How does a small helical protein hold on to a surface made largely of loops? This site offered greasy methionine and proline side chains, flanked by tyrosines and charged groups, along with exposed backbone. A binder had to cover the nonpolar parts without leaving the polar ones short of hydrogen bonds.

The target was a DUF3347 domain-containing protein from Muriicola, or possibly one domain of it: MKKAGIILSILLSVALSCKEEKKDAAPEIGSGTELQSSSGMADASFSSDRLDRAFEEYQQLRAALVASDGESAQKAAALLSETLGEEEDGLTPTAKSIASTKELEVQRALFSELTASLDPLFREALRDGEIYQQYCPMAFEGKGGYWISDKEEIRNPYYGDKMLTCGKVTEVIKR

The starting design was a minibinder of 74 residues in four helices: QERLEELRERFVEFMRENLGLSEWDAEKYFENFIKMLERRGMDVEEMEEYFRRMRRRFERFARRFGFRRFRRRR

Predicted structure:
Amino acid sequence: MKKAGIILSILLSVALSCKEEKKDAAPEIGSGTELQSSSGMADASFSSDRLDRAFEEYQQLRAALVASDGESAQKAAALLSETLGEEEDGLTPTAKSIASTKELEVQRALFSELTASLDPLFREALRDGEIYQQYCPMAFEGKGGYWISDKEEIRNPYYGDKMLTCGKVTEVIKR
Amino acid sequence: QERLEELRERFVEFMRENLGLSEWDAEKYFENFIKMLERRGMDVEEMEEYFRRMRRRFERFARRFGFRRFRRRR
Repeated sequence: MKKAGIILSILLSVALSCKEEKKDAAPEIGSGTELQSSSGMADASFSSDRLDRAFEEYQQLRAALVASDGESAQKAAALLSETLGEEEDGLTPTAKSIASTKELEVQRALFSELTASLDPLFREALRDGEIYQQYCPMAFEGKGGYWISDKEEIRNPYYGDKMLTCGKVTEVIKR
Repeated sequence: QERLEELRERFVEFMRENLGLSEWDAEKYFENFIKMLERRGMDVEEMEEYFRRMRRRFERFARRFGFRRFRRRR
């Protein structure tokens, strides 16, 4: 009984059929549902077009981490790094580091560092609208972690679906 | 066990009182919390200490940020 080709066909077809990755933009950030077409950006506006874009890209990065999507996080971090540019030298290396890895937990730790650095920048540059400082006590083995959101709704970037609503608005920054 | 049940009650109360979560969500998150710590090899005593540490850190953060309004600009 000679059937070498038959056995190979059966065993291998299962292993390779799953190569089609369609990580489309579809389930991306979710902030798109709140965007108003009049500004083309989030409701909050900042002191420059560059900072408007940086805030939007920060929100895209946050949404990628909420979705546990390391590749989308890399893309958002790369865009943010480019937008921050050389003027924000202390911030750009952290964003580049996020873009250089697909390891979600490393990205989340760096995102926390990035948030601490961007917080004063966004807070000082906000000209109209409101942004939200949000906090999860469970993050980073109980050290806690915070982020800045364009929405009051809690969508946790450190846990994603595992603890999506774990957090609290700790400050509303209005202008 | 009785220790684990007691930890669950403290965790749920903490999440409800400090984060405003529903009891259902707090219970669900307790399950996820325990699973994560079990995967790290913690026993119940270690989980209790982990939760105490987490709570202390939250209280420090909340004193610093969570109960102060942002100052208005002129």

Every structure here was predicted, and every shift in binding was a model's judgment of those structures, not a measurement.

At the outset, the binder's Phe11, Phe14, Leu19, Phe33, Met54 and Phe58 gathered around the target's Pro137 and Met138. Binder Tyr29 lay along the target loop from Met163 to Cys166, and binder Arg40 paired with target Glu141. All changes were made in the binder, each time to the best design so far.

The first design put proline in place of Arg57 and alanine in place of Phe61, and it was a poorer predicted binder. In helix 3, Arg57 had rested against the target's Lys143, and Phe61 against Tyr135, Tyr146 and Thr170. The variant could not be placed reliably. Proline disrupts helices and alanine cannot fill the space of a ring, so either may have been responsible.

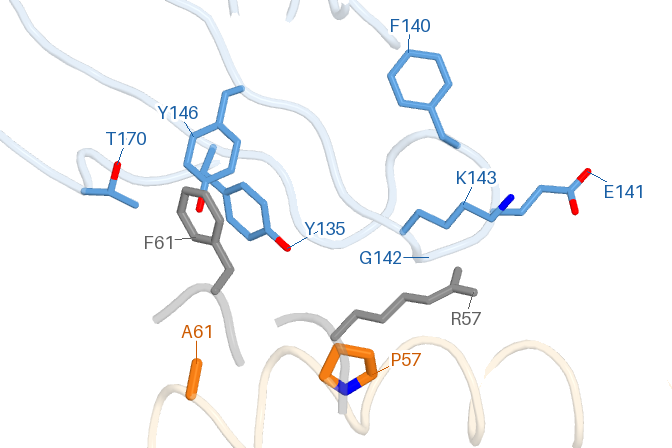
Proline in place of Arg57 and alanine in place of Phe61 near target Tyr135, Lys143, Tyr146 and Thr170, with old side chains gray, new ones orange and target residues blue. Dashes in these pictures mark polar contacts in a single prediction; a bond that most other predictions lack is treated as absent in the text.

Methionine in place of Phe70, with tyrosine in place of Arg73, was predicted to be neutral. Neither helix 4 position kept up contact with the target before or after, which probably explained the indifference. The starting design stayed.

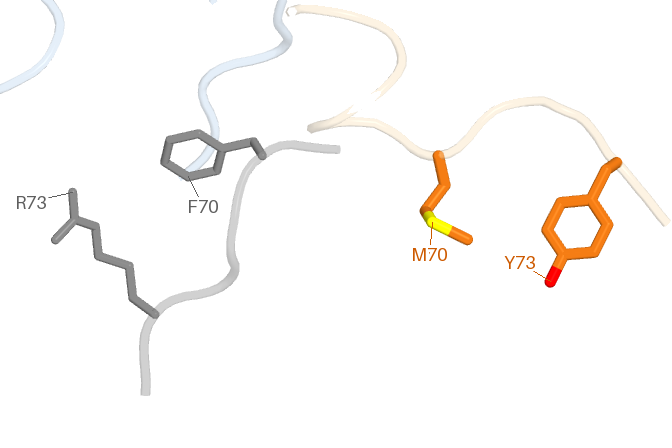
Methionine in place of Phe70 and tyrosine in place of Arg73, with the old binder overlaid on the new pose and no target residue near enough to draw.

With lysine in place of Phe14 and glutamine in place of Leu19, predicted affinity decreased sharply. Both original helix 1 residues had covered the target's Pro137, and Leu19 also met Lys168. The model now found no dependable binding arrangement. Polar side chains are costly to bury against a proline ring, a likely reason for the loss, though the two changes were not separated.

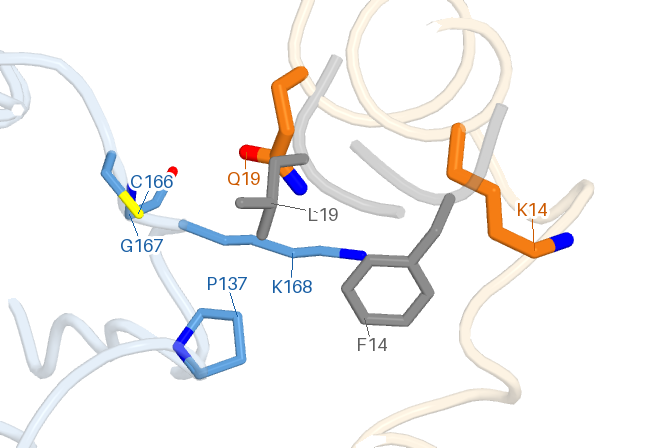
Lysine in place of Phe14 and glutamine in place of Leu19, overlaid on the earlier pose near target Pro137 and Lys168.

Phenylalanine in place of Asn32 increased predicted affinity. The asparagine, in helix 2, had hydrogen-bonded to the backbone of target Lys162. The ring instead nestled against Tyr159, Lys162 and Met163, and the binder shifted, bringing its Leu19 onto target Gly167. An aromatic ring, a lysine's carbon chain and a methionine make a good nonpolar surface, and covering it was apparently worth more than an exposed hydrogen bond. This became the best design so far.

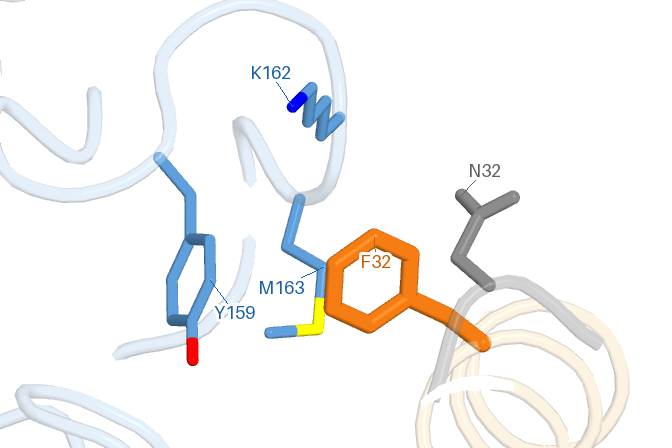
Phenylalanine in place of Asn32, beside target Tyr159, Lys162 and Met163.

Asparagine in place of Arg57, together with tyrosine in place of Arg68, came out ahead in the prediction. Asn57 still lay against target Lys143 and added a hydrogen bond to the backbone of Gly142. In helix 4, Arg68 had been close to the target's Arg123, whereas Tyr68 just grazed Glu171. Each change removed a positive charge near a positive target residue, so reduced repulsion may have helped. Neither could be credited alone, and both were carried forward.

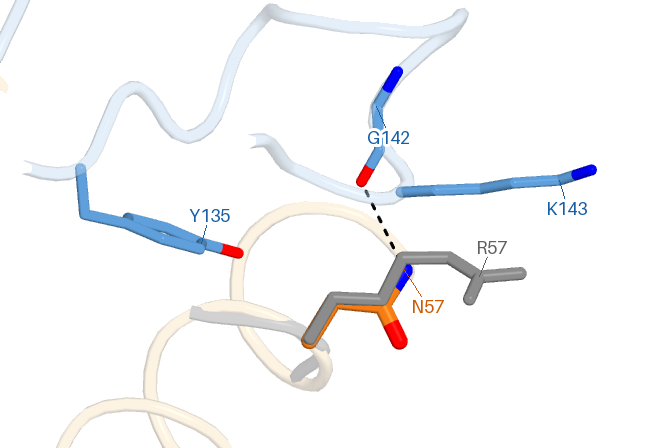
Asparagine in place of Arg57 near target Gly142 and Lys143, with the old binder overlaid on the new pose.

Phenylalanine in place of Leu21 and methionine in place of Tyr29 left predicted affinity about the same. Position 21, in the loop after helix 1, moved from target Thr165 to Gly167 and Lys168. Tyr29, in helix 2, had hydrogen-bonded to Thr165 and to the backbone of Leu164 and Thr165; methionine gave that up and lay against Met138 and Cys166 as the binder shifted. Gains and losses may have cancelled, and neither change was kept.

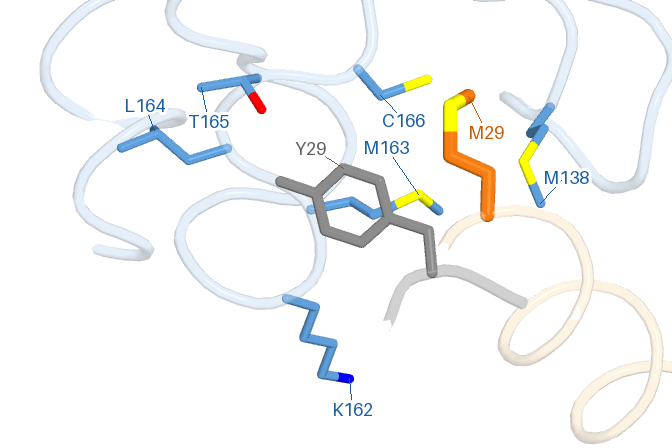
Methionine in place of Tyr29, near target Met138, Leu164, Thr165 and Cys166.

Methionine in place of Lys28 was predicted to impair binding and was dropped. Neither side chain at this helix 2 position touched the target consistently. The neighboring Tyr29 lost its hydrogen bond to the backbone of target Leu164, which hinted at an indirect effect, but the contacts gave no firm explanation.

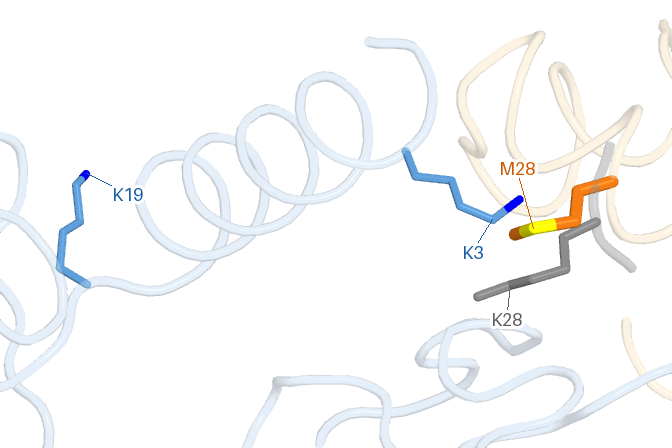
Methionine in place of Lys28, with the target's Lys3 and Lys19.

Tyrosine in place of Phe65, with lysine in place of Tyr68, made no real difference to the prediction. Late in helix 3, the ring at position 65 left target Thr170 and Glu171 for Gln133, while position 68 lost its faint touch on Glu171. This looked like an even trade of contacts, and the best design so far stood.

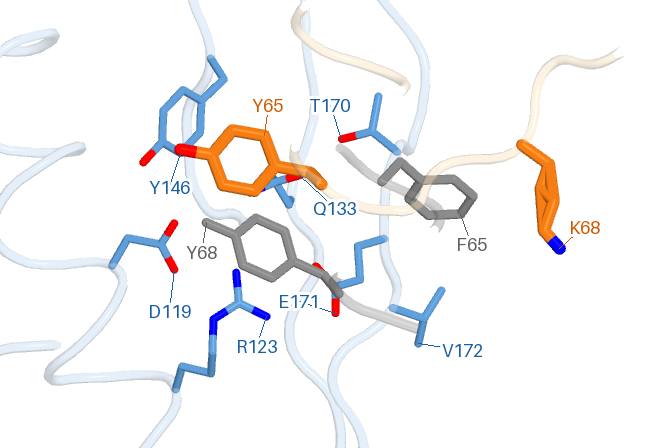
Tyrosine in place of Phe65 and lysine in place of Tyr68, near target Gln133, Thr170 and Glu171.

Glutamine in place of Asn57 and tryptophan in place of Phe65 gave a much poorer predicted binder. The longer glutamine stayed against target Lys143 but missed the bond to Gly142, and tryptophan moved from Thr170 and Glu171 to Gln133. Far away, binder Leu19, Leu21 and Tyr29 lost contacts with the target loop around Thr165. The added bulk may have unsettled the wider fit, though either change could have done so.

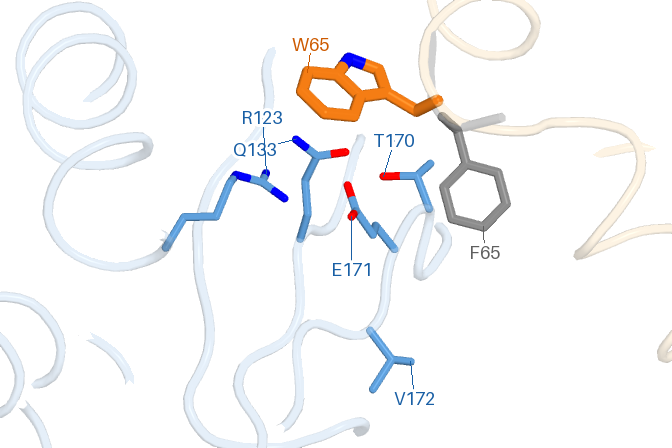
Tryptophan in place of Phe65, near target Gln133, Thr170 and Glu171.

Methionine in place of Tyr29, this time alone, came out behind in the prediction. It lay against target Met138, Met163 and Cys166, but could not reproduce the tyrosine's hydrogen bonds to Leu164 and Thr165. The binder shifted, and its Leu21 came off Thr165. Nonpolar contact alone seemed insufficient here, and the earlier neutral result suggested that Phe21 had compensated. Tyr29 stayed.

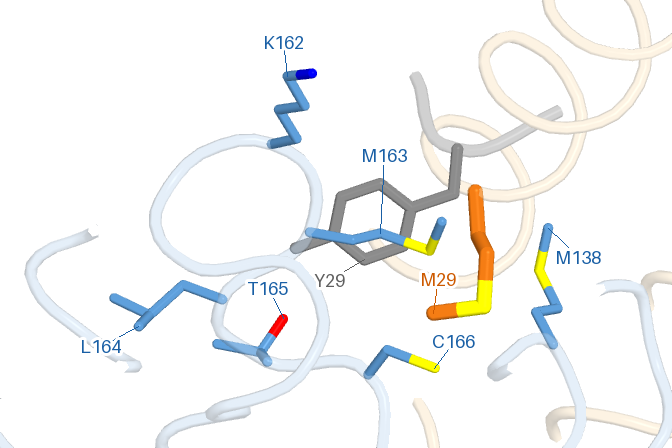
Methionine in place of Tyr29, beside target Met138 and the loop from Lys162 to Cys166.

Tyrosine in place of Phe67 was neutral in the prediction and was not kept. The binder shifted, but neither ring at this helix 4 position held a lasting contact with the target, so the added hydroxyl presumably had little to do.

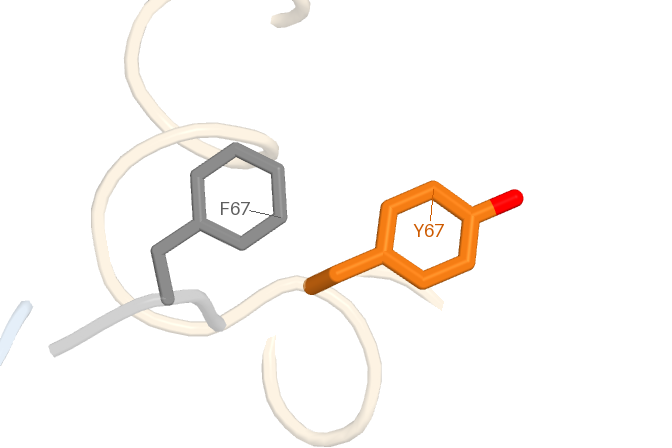
Tyrosine in place of Phe67, with the old binder overlaid on the new pose and no target residue within drawing range.

Histidine in place of Tyr29 and tryptophan in place of Arg71 were predicted to be strongly deleterious. Histidine still met target Met163 and Cys166 and hydrogen-bonded to Thr165, but the bonds to the loop's backbone were gone and the binder shifted. In helix 4, Trp71 merely brushed target Glu152, where arginine had made no regular contact. The shorter ring at position 29 probably lacked the tyrosine's reach.

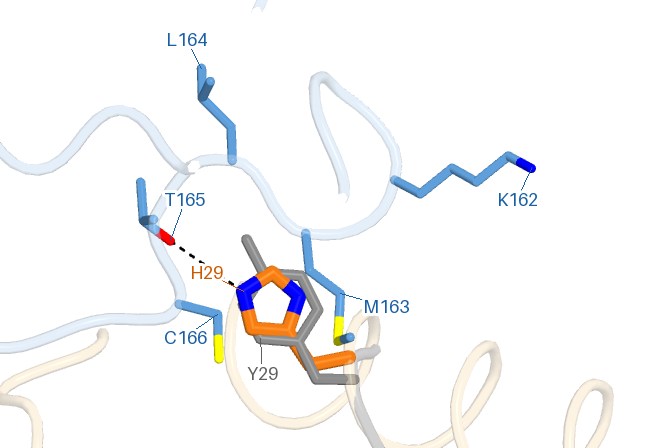
Histidine in place of Tyr29, near target Met163, Leu164, Thr165 and Cys166.

Histidine in place of both Tyr29 and Arg71 also decreased predicted affinity greatly. His29 again lacked the backbone bonds, and His71 only skimmed target Val169. The shared loss pointed toward position 29, although both designs also removed Arg71, so a role for that charge could not be excluded. Neither design was kept.

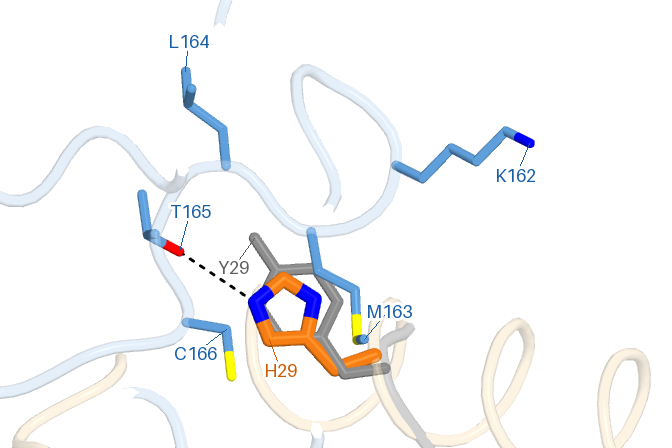
Histidine in place of Tyr29, along the target loop from Lys162 to Cys166.

Leucine in place of Met36, with lysine in place of Arg73, left the prediction essentially unchanged. Position 36, in helix 2, stayed at the fringe of target Tyr159, and position 73 remained clear of the interface. Both changes preserved the chemistry of peripheral positions, and neither was adopted.

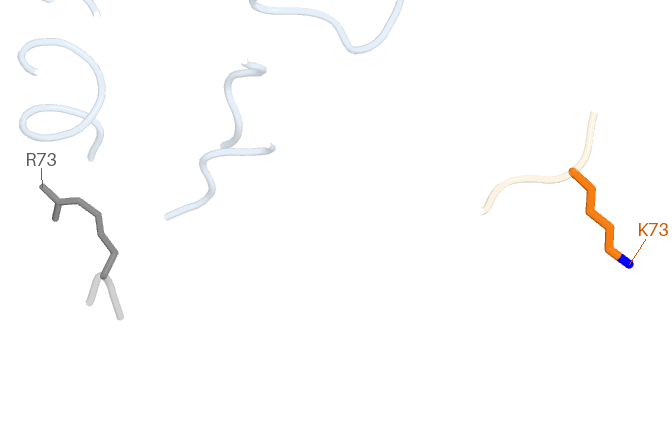
Lysine in place of Arg73, with the old binder overlaid on the new pose and no target residue close enough to show.

Lysine in place of Arg40 was predicted to be neutral. From helix 2, it preserved the salt bridge to target Glu141 without the arginine's additional packing, which suggested that either positive group could serve. Arg40 remained.

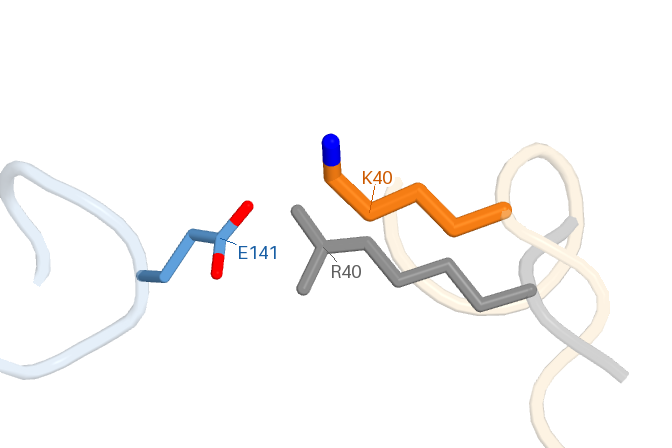
Lysine in place of Arg40, beside target Glu141.

Isoleucine in place of Tyr50 and tyrosine in place of Phe65 were predicted to improve binding. In helix 3, Tyr50 had hydrogen-bonded to the backbone of target Glu141 and Gly142, which isoleucine scarcely reached. However, binder Phe33 gained contact with Glu141 and Met163, and binder Arg53 with Lys143, although Asn57 lost its bond to Gly142. Tyr65 moved from Thr170 and Glu171 to Arg123 and Gln133, a polar setting suited to its hydroxyl. The smaller residue at 50 may have let its neighbors settle closer, but neither change was tested alone. Both were kept.

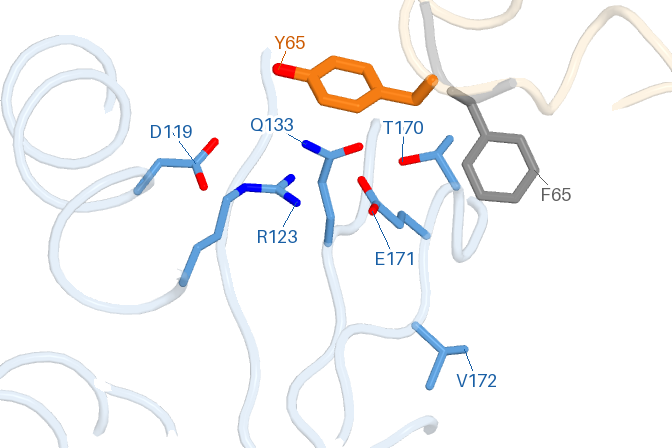
Tyrosine in place of Phe65, near target Arg123, Gln133, Thr170 and Glu171.

That design was the best overall, a far better predicted binder than the start, with a confidently modelled interface. It carried Phe32, Ile50, Asn57, Tyr65 and Tyr68: QERLEELRERFVEFMRENLGLSEWDAEKYFEFFIKMLERRGMDVEEMEEIFRRMRRNFERFARRYGFYRFRRRR

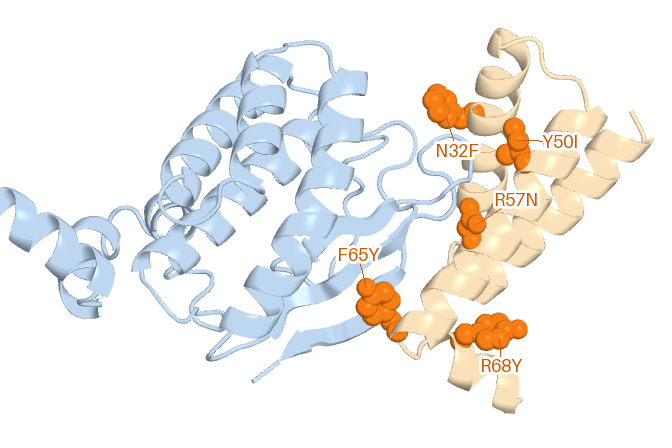
The final complex, with the target pale blue, the binder pale orange and the side chains that differ from the start as orange spheres.

So what did this target want? The predictions favored nonpolar cover for its Pro137 and Met138, supplied by binder positions 11, 14, 15, 19, 33, 54 and 58, with Phe61 against its Tyr135 and Tyr146. On the target's other loop, they favored tyrosine at binder position 29, able to both pack and hydrogen-bond to the backbone at Thr165, and phenylalanine at 32, against Tyr159, Lys162 and Met163. Arginine or lysine at 40 suited target Glu141. From paired changes, and so less certainly, they favored asparagine at 57, isoleucine at 50 with tyrosine at 65, and no arginine at 68 near target Arg123.

They disfavored methionine at 28, methionine on its own at 29, and designs with histidine at 29. The combinations to avoid were polar residues at 14 and 19, proline at 57 with alanine at 61, and glutamine at 57 with tryptophan at 65. The changes tried at 36, 67, 70 and 73 had little effect on predicted binding.